Scientist: The target is a heavy-metal-associated domain-containing protein from Streptomycetaceae, with this sequence: MSWLRRRKAPTADREAADPGAVVLRIQGMHCSSCVRLIDAELEELPGVRSARTSRRDARAVVQLDQRGAVHADDLVATVERAGYRAVPIN

The starting design is an 89-residue minibinder: QNPFLRKFRGLGMTRAETVQEALIQFAAALALYRRVQRILRAGGGMSERTRRKRERLLRYARQEMDELAELIRAQGNAAELREFARILA

Predicted structure:
Amino acid sequence: MSWLRRRKAPTADREAADPGAVVLRIQGMHCSSCVRLIDAELEELPGVRSARTSRRDARAVVQLDQRGAVHADDLVATVERAGYRAVPIN
Amino acid sequence: QNPFLRKFRGLGMTRAETVQEALIQFAAALALYRRVQRILRAGGGMSERTRRKRERLLRYARQEMDELAELIRAQGNAAELREFARILA
């Protein structure tokens, strides 16, 4: 039995700087489909990893591929083009 | 069972509050549905992946509208049903 065991050489540490999430306050969400539209539009932007919008909390939490991958103004503009109002709150 | 009726009853809403909330949410879903349809009709340059996401959104919005309409028709009084008809126009 003389195979080379697979050893992780120094683990490829995917230590990237934690991309800061952007939190938007959103007004005008009056249905569940509104949430789906907002998430879909934000997630089409290059540099957005995910968007999770809560109607209850009147907020979207936008995770980026890395810190500063998308400017908050571009996220706001995207939500406003979808028909809602948004401001960053973090 | 209608998921909106279950939700609103769990919140302690009256019949009238339930119908008014359903009318508000229906109007919003309809406006969204129409907006997404316009995007799809104008959609030159849209990737197939983006098109499929928008088509799924139309199906979700249609289902939401159908469920809200069912509630409105079952619970609405004459004035509320006239308001519903105006939204549909």

How does it sit on the target?

Colleague: All the structures and outcomes here are computed predictions, plausible but not verified by measurement. The binder uses two helices. Helix 2 lies across the target's H30, C31, S33 and L37. Helix 3 runs from the target's S32 and S33, past R36 and L37, to the acidic E41 and E44.

Scientist: The binder's E64, in helix 3, hydrogen-bonds to the backbone of target S32 and S33 and to the S33 side chain. Is the E64D candidate a stronger binder than the start?

Colleague: No, it is predicted to be far weaker, and it has no reliable placement on the target. Aspartate keeps the charge but is one carbon shorter, so it probably cannot reach those partners.

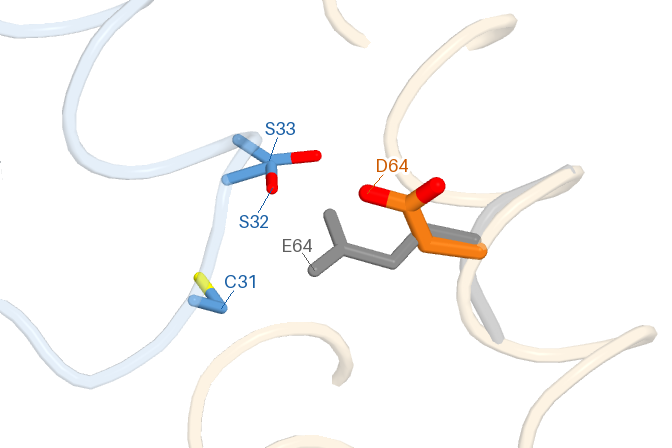
E64D overlaid on the earlier pose near target C31, S32 and S33, with the old side chain gray, the new one orange and target residues blue. Here and below, any dashes link polar atoms that lie close in one sampled model; the text follows the consensus of the predictions, so the two can differ.

Scientist: Binder Y60, in helix 3, rests against target R36. Is Y60L expected to enhance or reduce affinity?

Colleague: It is expected to reduce it. Leucine still touches R36, so the contacts alone don't explain the loss. A purely aliphatic side chain may suit the arginine less well than a polar aromatic one.

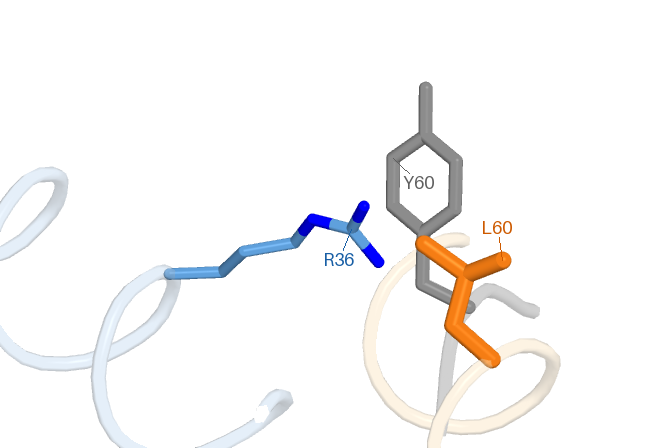
Y60L beside target R36.

Scientist: Next door, binder A61 only grazes target S33. Does A61S improve recognition of the target?

Colleague: No, predicted recognition worsens. Serine finds no lasting partner, binder A29 loses target C31, and binder E64 fits less closely against target S32. An unpaired hydroxyl may unsettle this region.

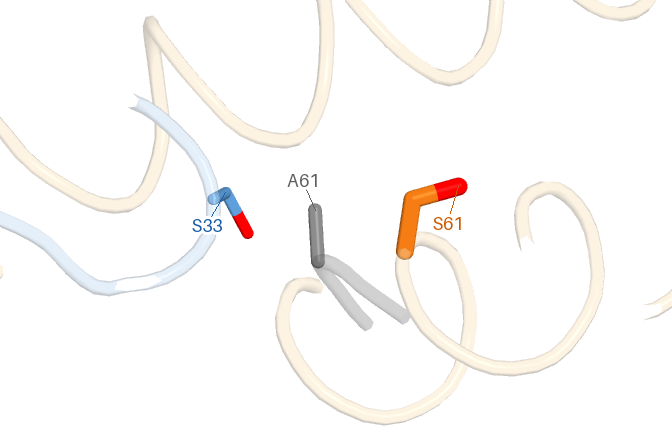
A61S beside target S33.

Scientist: In helix 2, binder A28 sits against the target's loop residues H30 and C31. Does A28L leave affinity intact?

Colleague: No, predicted affinity drops sharply, with no dependable bound arrangement. The helix probably passes too close to the loop to make room for leucine.

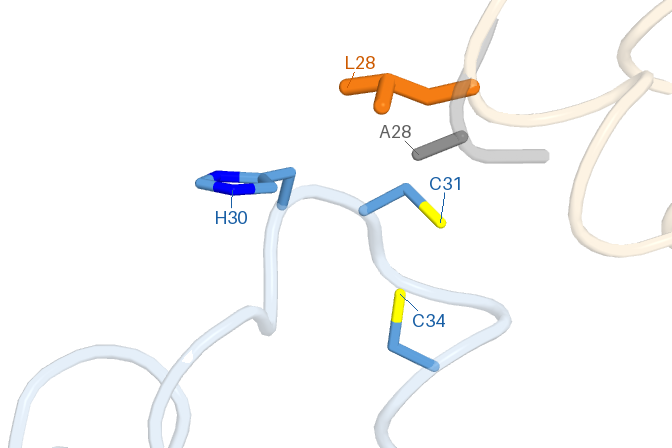
A28L with target H30, C31 and C34.

Scientist: Binder L57, in helix 3, nestles against target R36 and L37. Does L57F sacrifice binding strength?

Colleague: Yes, a great deal of predicted strength is lost, and the binder's position becomes uncertain. Both side chains are hydrophobic, so the likely trouble is the size and shape of the rigid ring.

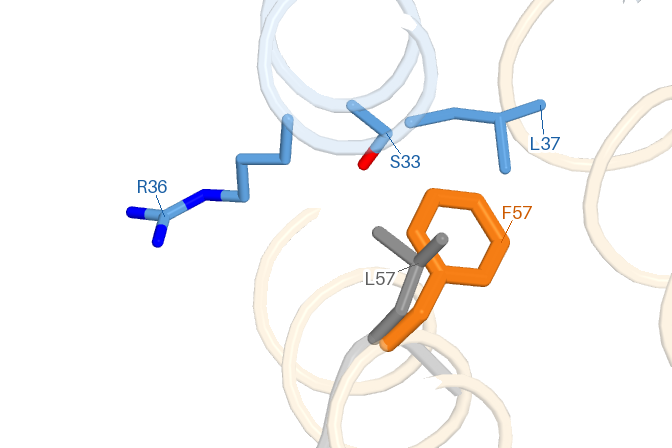
L57F with target S33, R36 and L37.

Scientist: Binder T50, early in helix 3, touches target E44 and hydrogen-bonds to it. Is the T50S candidate a stronger binder than the start?

Colleague: Yes, it is predicted to be stronger. Serine keeps the hydrogen bond, while binder K53 gains a salt bridge to target E43 and binder R54 gains one to E44. Removing threonine's methyl group may let these neighbors settle closer. This becomes the best design so far.

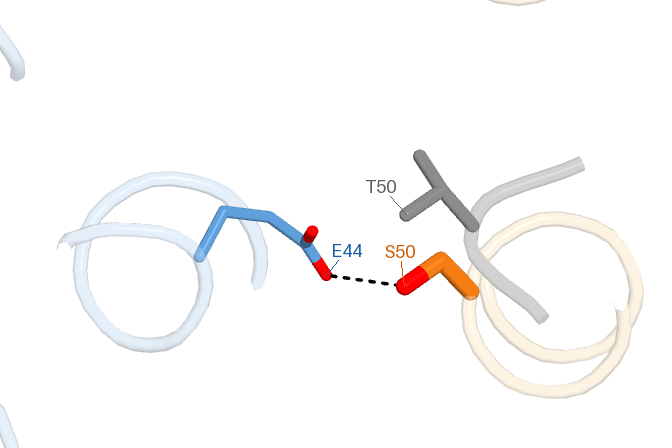
T50S beside target E44.

Scientist: In that design, binder R54 in helix 3 forms salt bridges with target E41 and E44. Is R54F expected to enhance or reduce affinity?

Colleague: It is expected to enhance it greatly. The ring lies across target A40, E41 and E44. Binder R35 gains a salt bridge to target E41, binder I39 meets that same glutamate, and binder K53 hydrogen-bonds to the target's A40 backbone. Alanine and the glutamates' carbon stems probably offer a nonpolar surface, leaving the charged tips to other partners. R54F is carried forward with T50S.

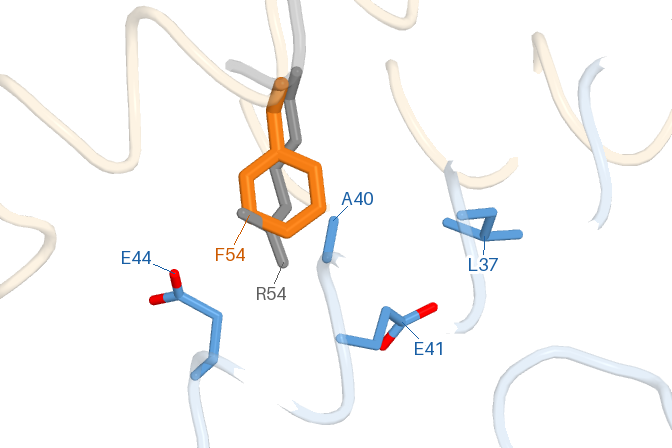
R54F with target L37, A40, E41 and E44.

Scientist: Binder V36, in helix 2, makes only glancing contact with target L37. Does V36E improve recognition?

Colleague: No, modelled recognition is far worse, and no trustworthy complex emerges. A negative charge is probably costly beside the target's hydrophobic L37 and acidic E41, even at a position that makes little contact.

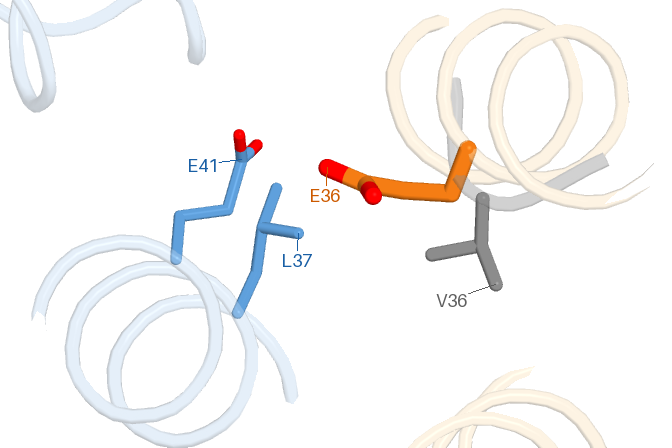
V36E overlaid on the earlier pose near target L37 and E41.

Scientist: Back to binder Y60, which leans on target R36. Does Y60E leave affinity intact?

Colleague: Yes, predicted affinity is about the same. Glutamate forms a salt bridge with R36, while binder K53 loses its bond to the target's A40 backbone. The new charge pair may simply offset what is lost. The mutation is not kept.

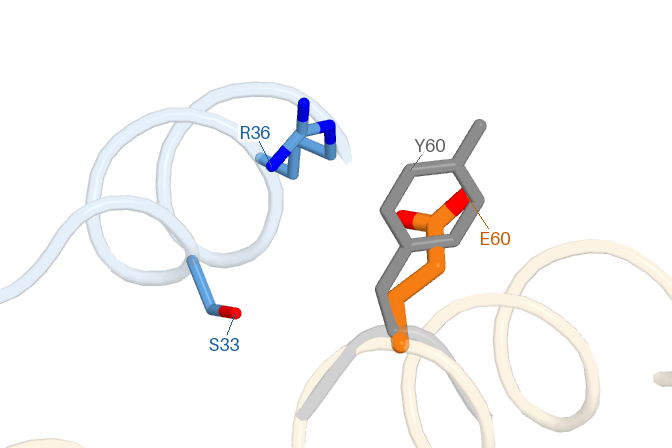
Y60E with target S33 and R36.

Scientist: Binder L57 still contacts target R36 and L37 in T50S+R54F. Does L57F sacrifice binding strength in this setting?

Colleague: Yes, computed strength again falls steeply, with no well-defined placement. The same result in both backgrounds suggests a local problem of fit.

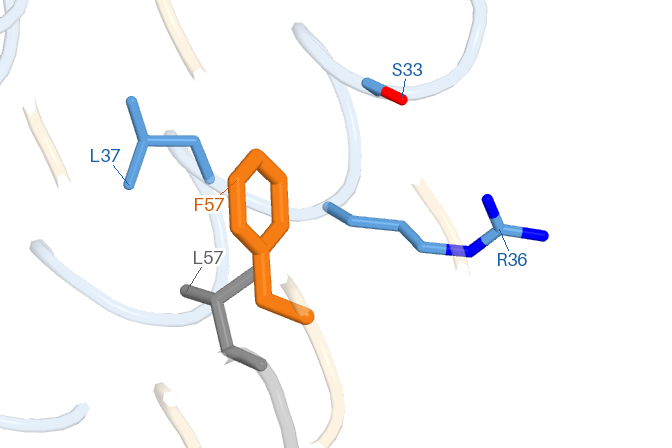
L57F near target S33, R36 and L37.

Scientist: Binder K53, in helix 3, lies against target A40, bonds to its backbone and forms a salt bridge with E44. Is the K53M candidate a stronger binder than the best design so far?

Colleague: No, it is predicted to be much weaker. Methionine still touches A40 but makes neither polar interaction. Binder I39 and F54 also lose target E41, and binder A29 loses target C31. Lysine's charged tip probably helps hold the surrounding interface in place.

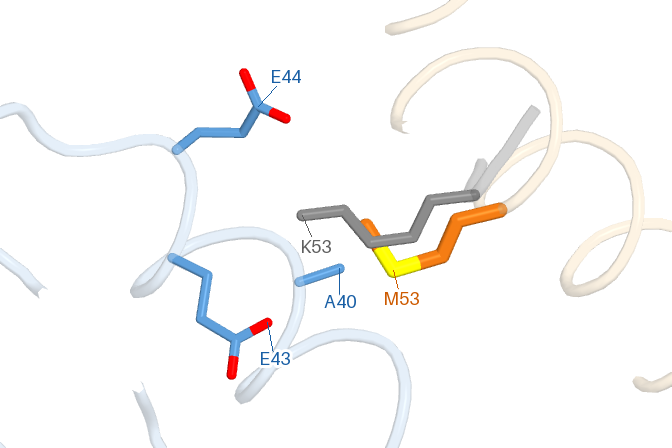
K53M with target A40, E43 and E44.

Scientist: Y60H puts a different ring where the binder's tyrosine meets target R36. Is it expected to enhance or reduce affinity?

Colleague: It is expected to do neither. Histidine keeps the R36 contact, though binder K53 loses its backbone bond to target A40. With tyrosine, glutamate and histidine comparable, and leucine worse in the starting design, this position seems to prefer some polarity. Tyrosine stays.

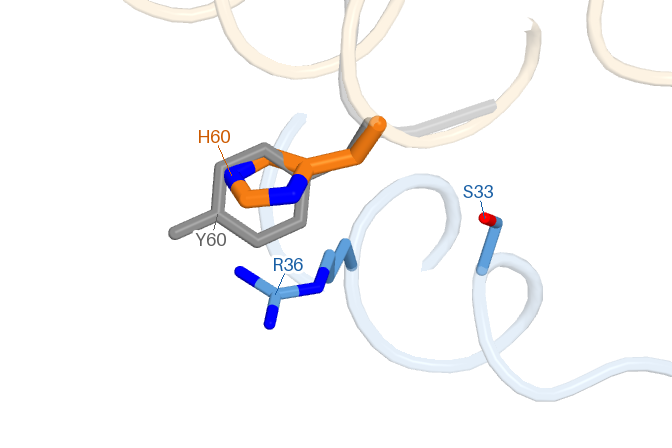
Y60H with target S33 and R36.

Scientist: Does A61I, at the binder position that just brushes target S33, improve recognition?

Colleague: No, predicted recognition is essentially unaffected. Isoleucine also only skims S33. Binder Q25 and L32 pick up target C31 as binder A29 loses it, and L32 also reaches target C34. Since a larger side chain fits, serine's earlier cost probably reflects polarity more than size. Alanine stays.

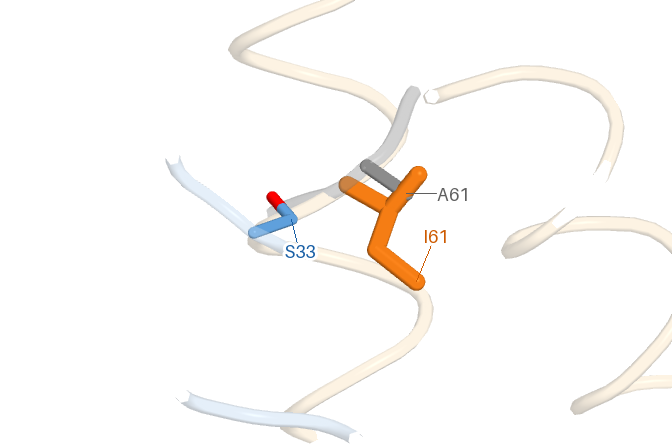
A61I beside target S33.

Scientist: Binder R35, in helix 2, forms a salt bridge with target E41, bonds to the backbone of R81 and touches A82. Does R35A leave affinity intact?

Colleague: No, computed affinity drops a long way. Alanine scarcely reaches target L37 and E41, and the binder shifts. Its A28 and A29 leave the target's H30–C31 loop, while its Q25, A31 and L32 find new contacts. The long, charged arginine probably helps set the binder's orientation.

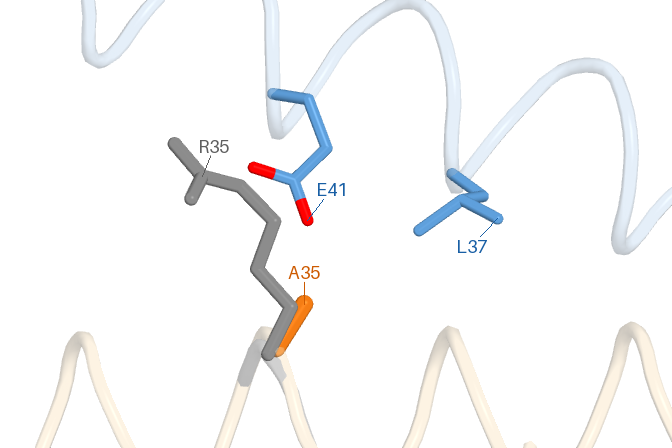
R35A near target L37 and E41, with the old binder overlaid on the new pose.

Scientist: One turn along, binder I39 rests on target E41. Does I39Y sacrifice binding strength?

Colleague: Yes, predicted strength falls. Tyrosine makes no consistent contact, and binder R35 trades its salt bridge with target E41 for a bond to the target's A82 backbone. The bulky ring may fit poorly and push the arginine aside.

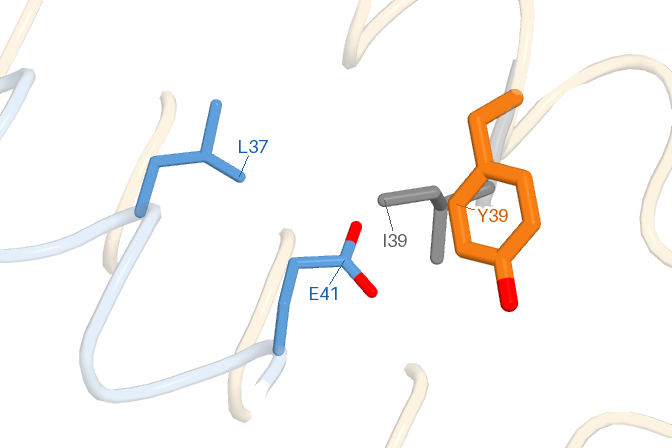
I39Y with target L37 and E41.

Scientist: Binder L32, in helix 2, contacts target S33 and L37. Is the L32V candidate a stronger binder than the best design so far?

Colleague: Yes, it is modelled as stronger. Valine touches target C34 as well as S33 and L37. Binder R35, K53 and Y60 gain close contact with target L37, E44 and S32, respectively, although R35 gives up its bond to target R81 and its contact with A82, and binder A29 loses target C31. The shorter side chain may let the surfaces fit more snugly. L32V is carried forward.

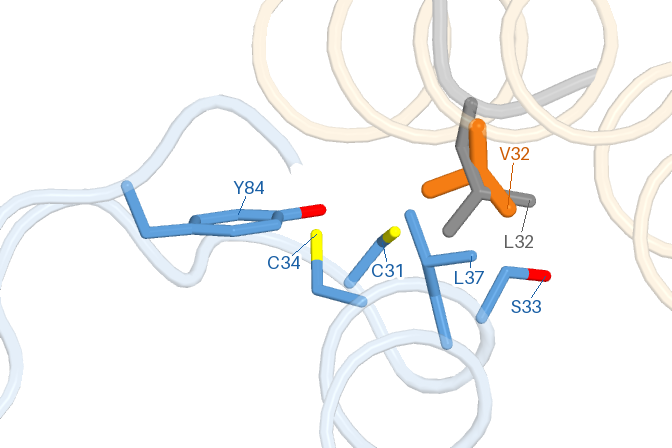
L32V with target C31, S33, C34, L37 and Y84.

Scientist: Binder S50 hydrogen-bonds to target E44. Is S50H expected to enhance or reduce affinity?

Colleague: Neither is expected. Histidine lies against E44 without the hydrogen bond. Binder K53 gains a salt bridge to target E43 but loses its bond to the A40 backbone, and binder R35 regains target A82. The hydrogen bond at position 50 seems replaceable, so serine's advantage over threonine may lie in shedding the branch next to the backbone. Serine stays.

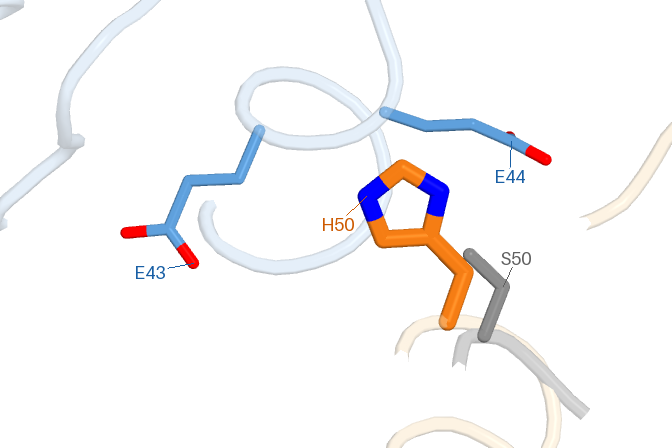
S50H with target E43 and E44.

Scientist: Which design is best overall?

Colleague: L32V+T50S+R54F, which is predicted to bind far better than the start and has a confidently modelled interface. Its sequence is: QNPFLRKFRGLGMTRAETVQEALIQFAAALAVYRRVQRILRAGGGMSERSRRKFERLLRYARQEMDELAELIRAQGNAAELREFARILA

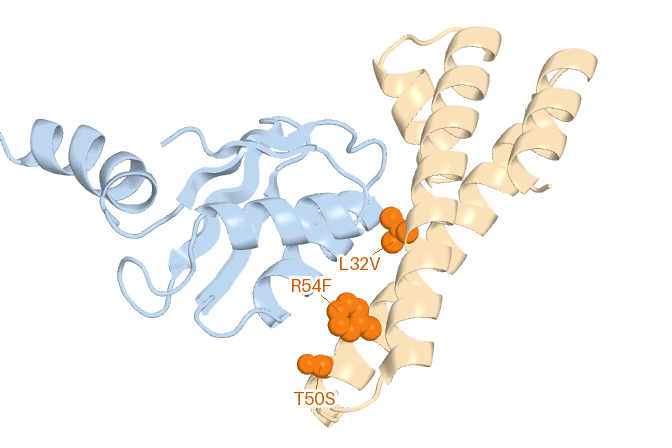
The final complex, with the target pale blue, the binder pale orange and the side chains of L32V, T50S and R54F as orange spheres.

Scientist: So what does this target want from a binder?

Colleague: The predictions favor a closely fitted nonpolar center. That means a small alanine at binder position 28 against target H30 and C31, a compact valine at 32 against S33, C34 and L37, and leucine at 57 against R36 and L37. At the target's acidic end, they favor phenylalanine at binder position 54 over A40, E41 and E44, with isoleucine at 39 and serine or histidine at 50.

Long polar side chains appear to anchor this surface: binder E64 at target S32 and S33, binder R35 at target E41, and binder K53 at target A40 and E44. The binder has more freedom at 60, which accepts tyrosine, histidine or glutamate, and at 61, which accepts alanine or isoleucine.

The predictions argue against shortening the binder's E64, removing the charged tips of R35 or K53, or adding bulk at 28, 39 or 57. They also disfavor glutamate at 36, leucine at 60 and serine at 61.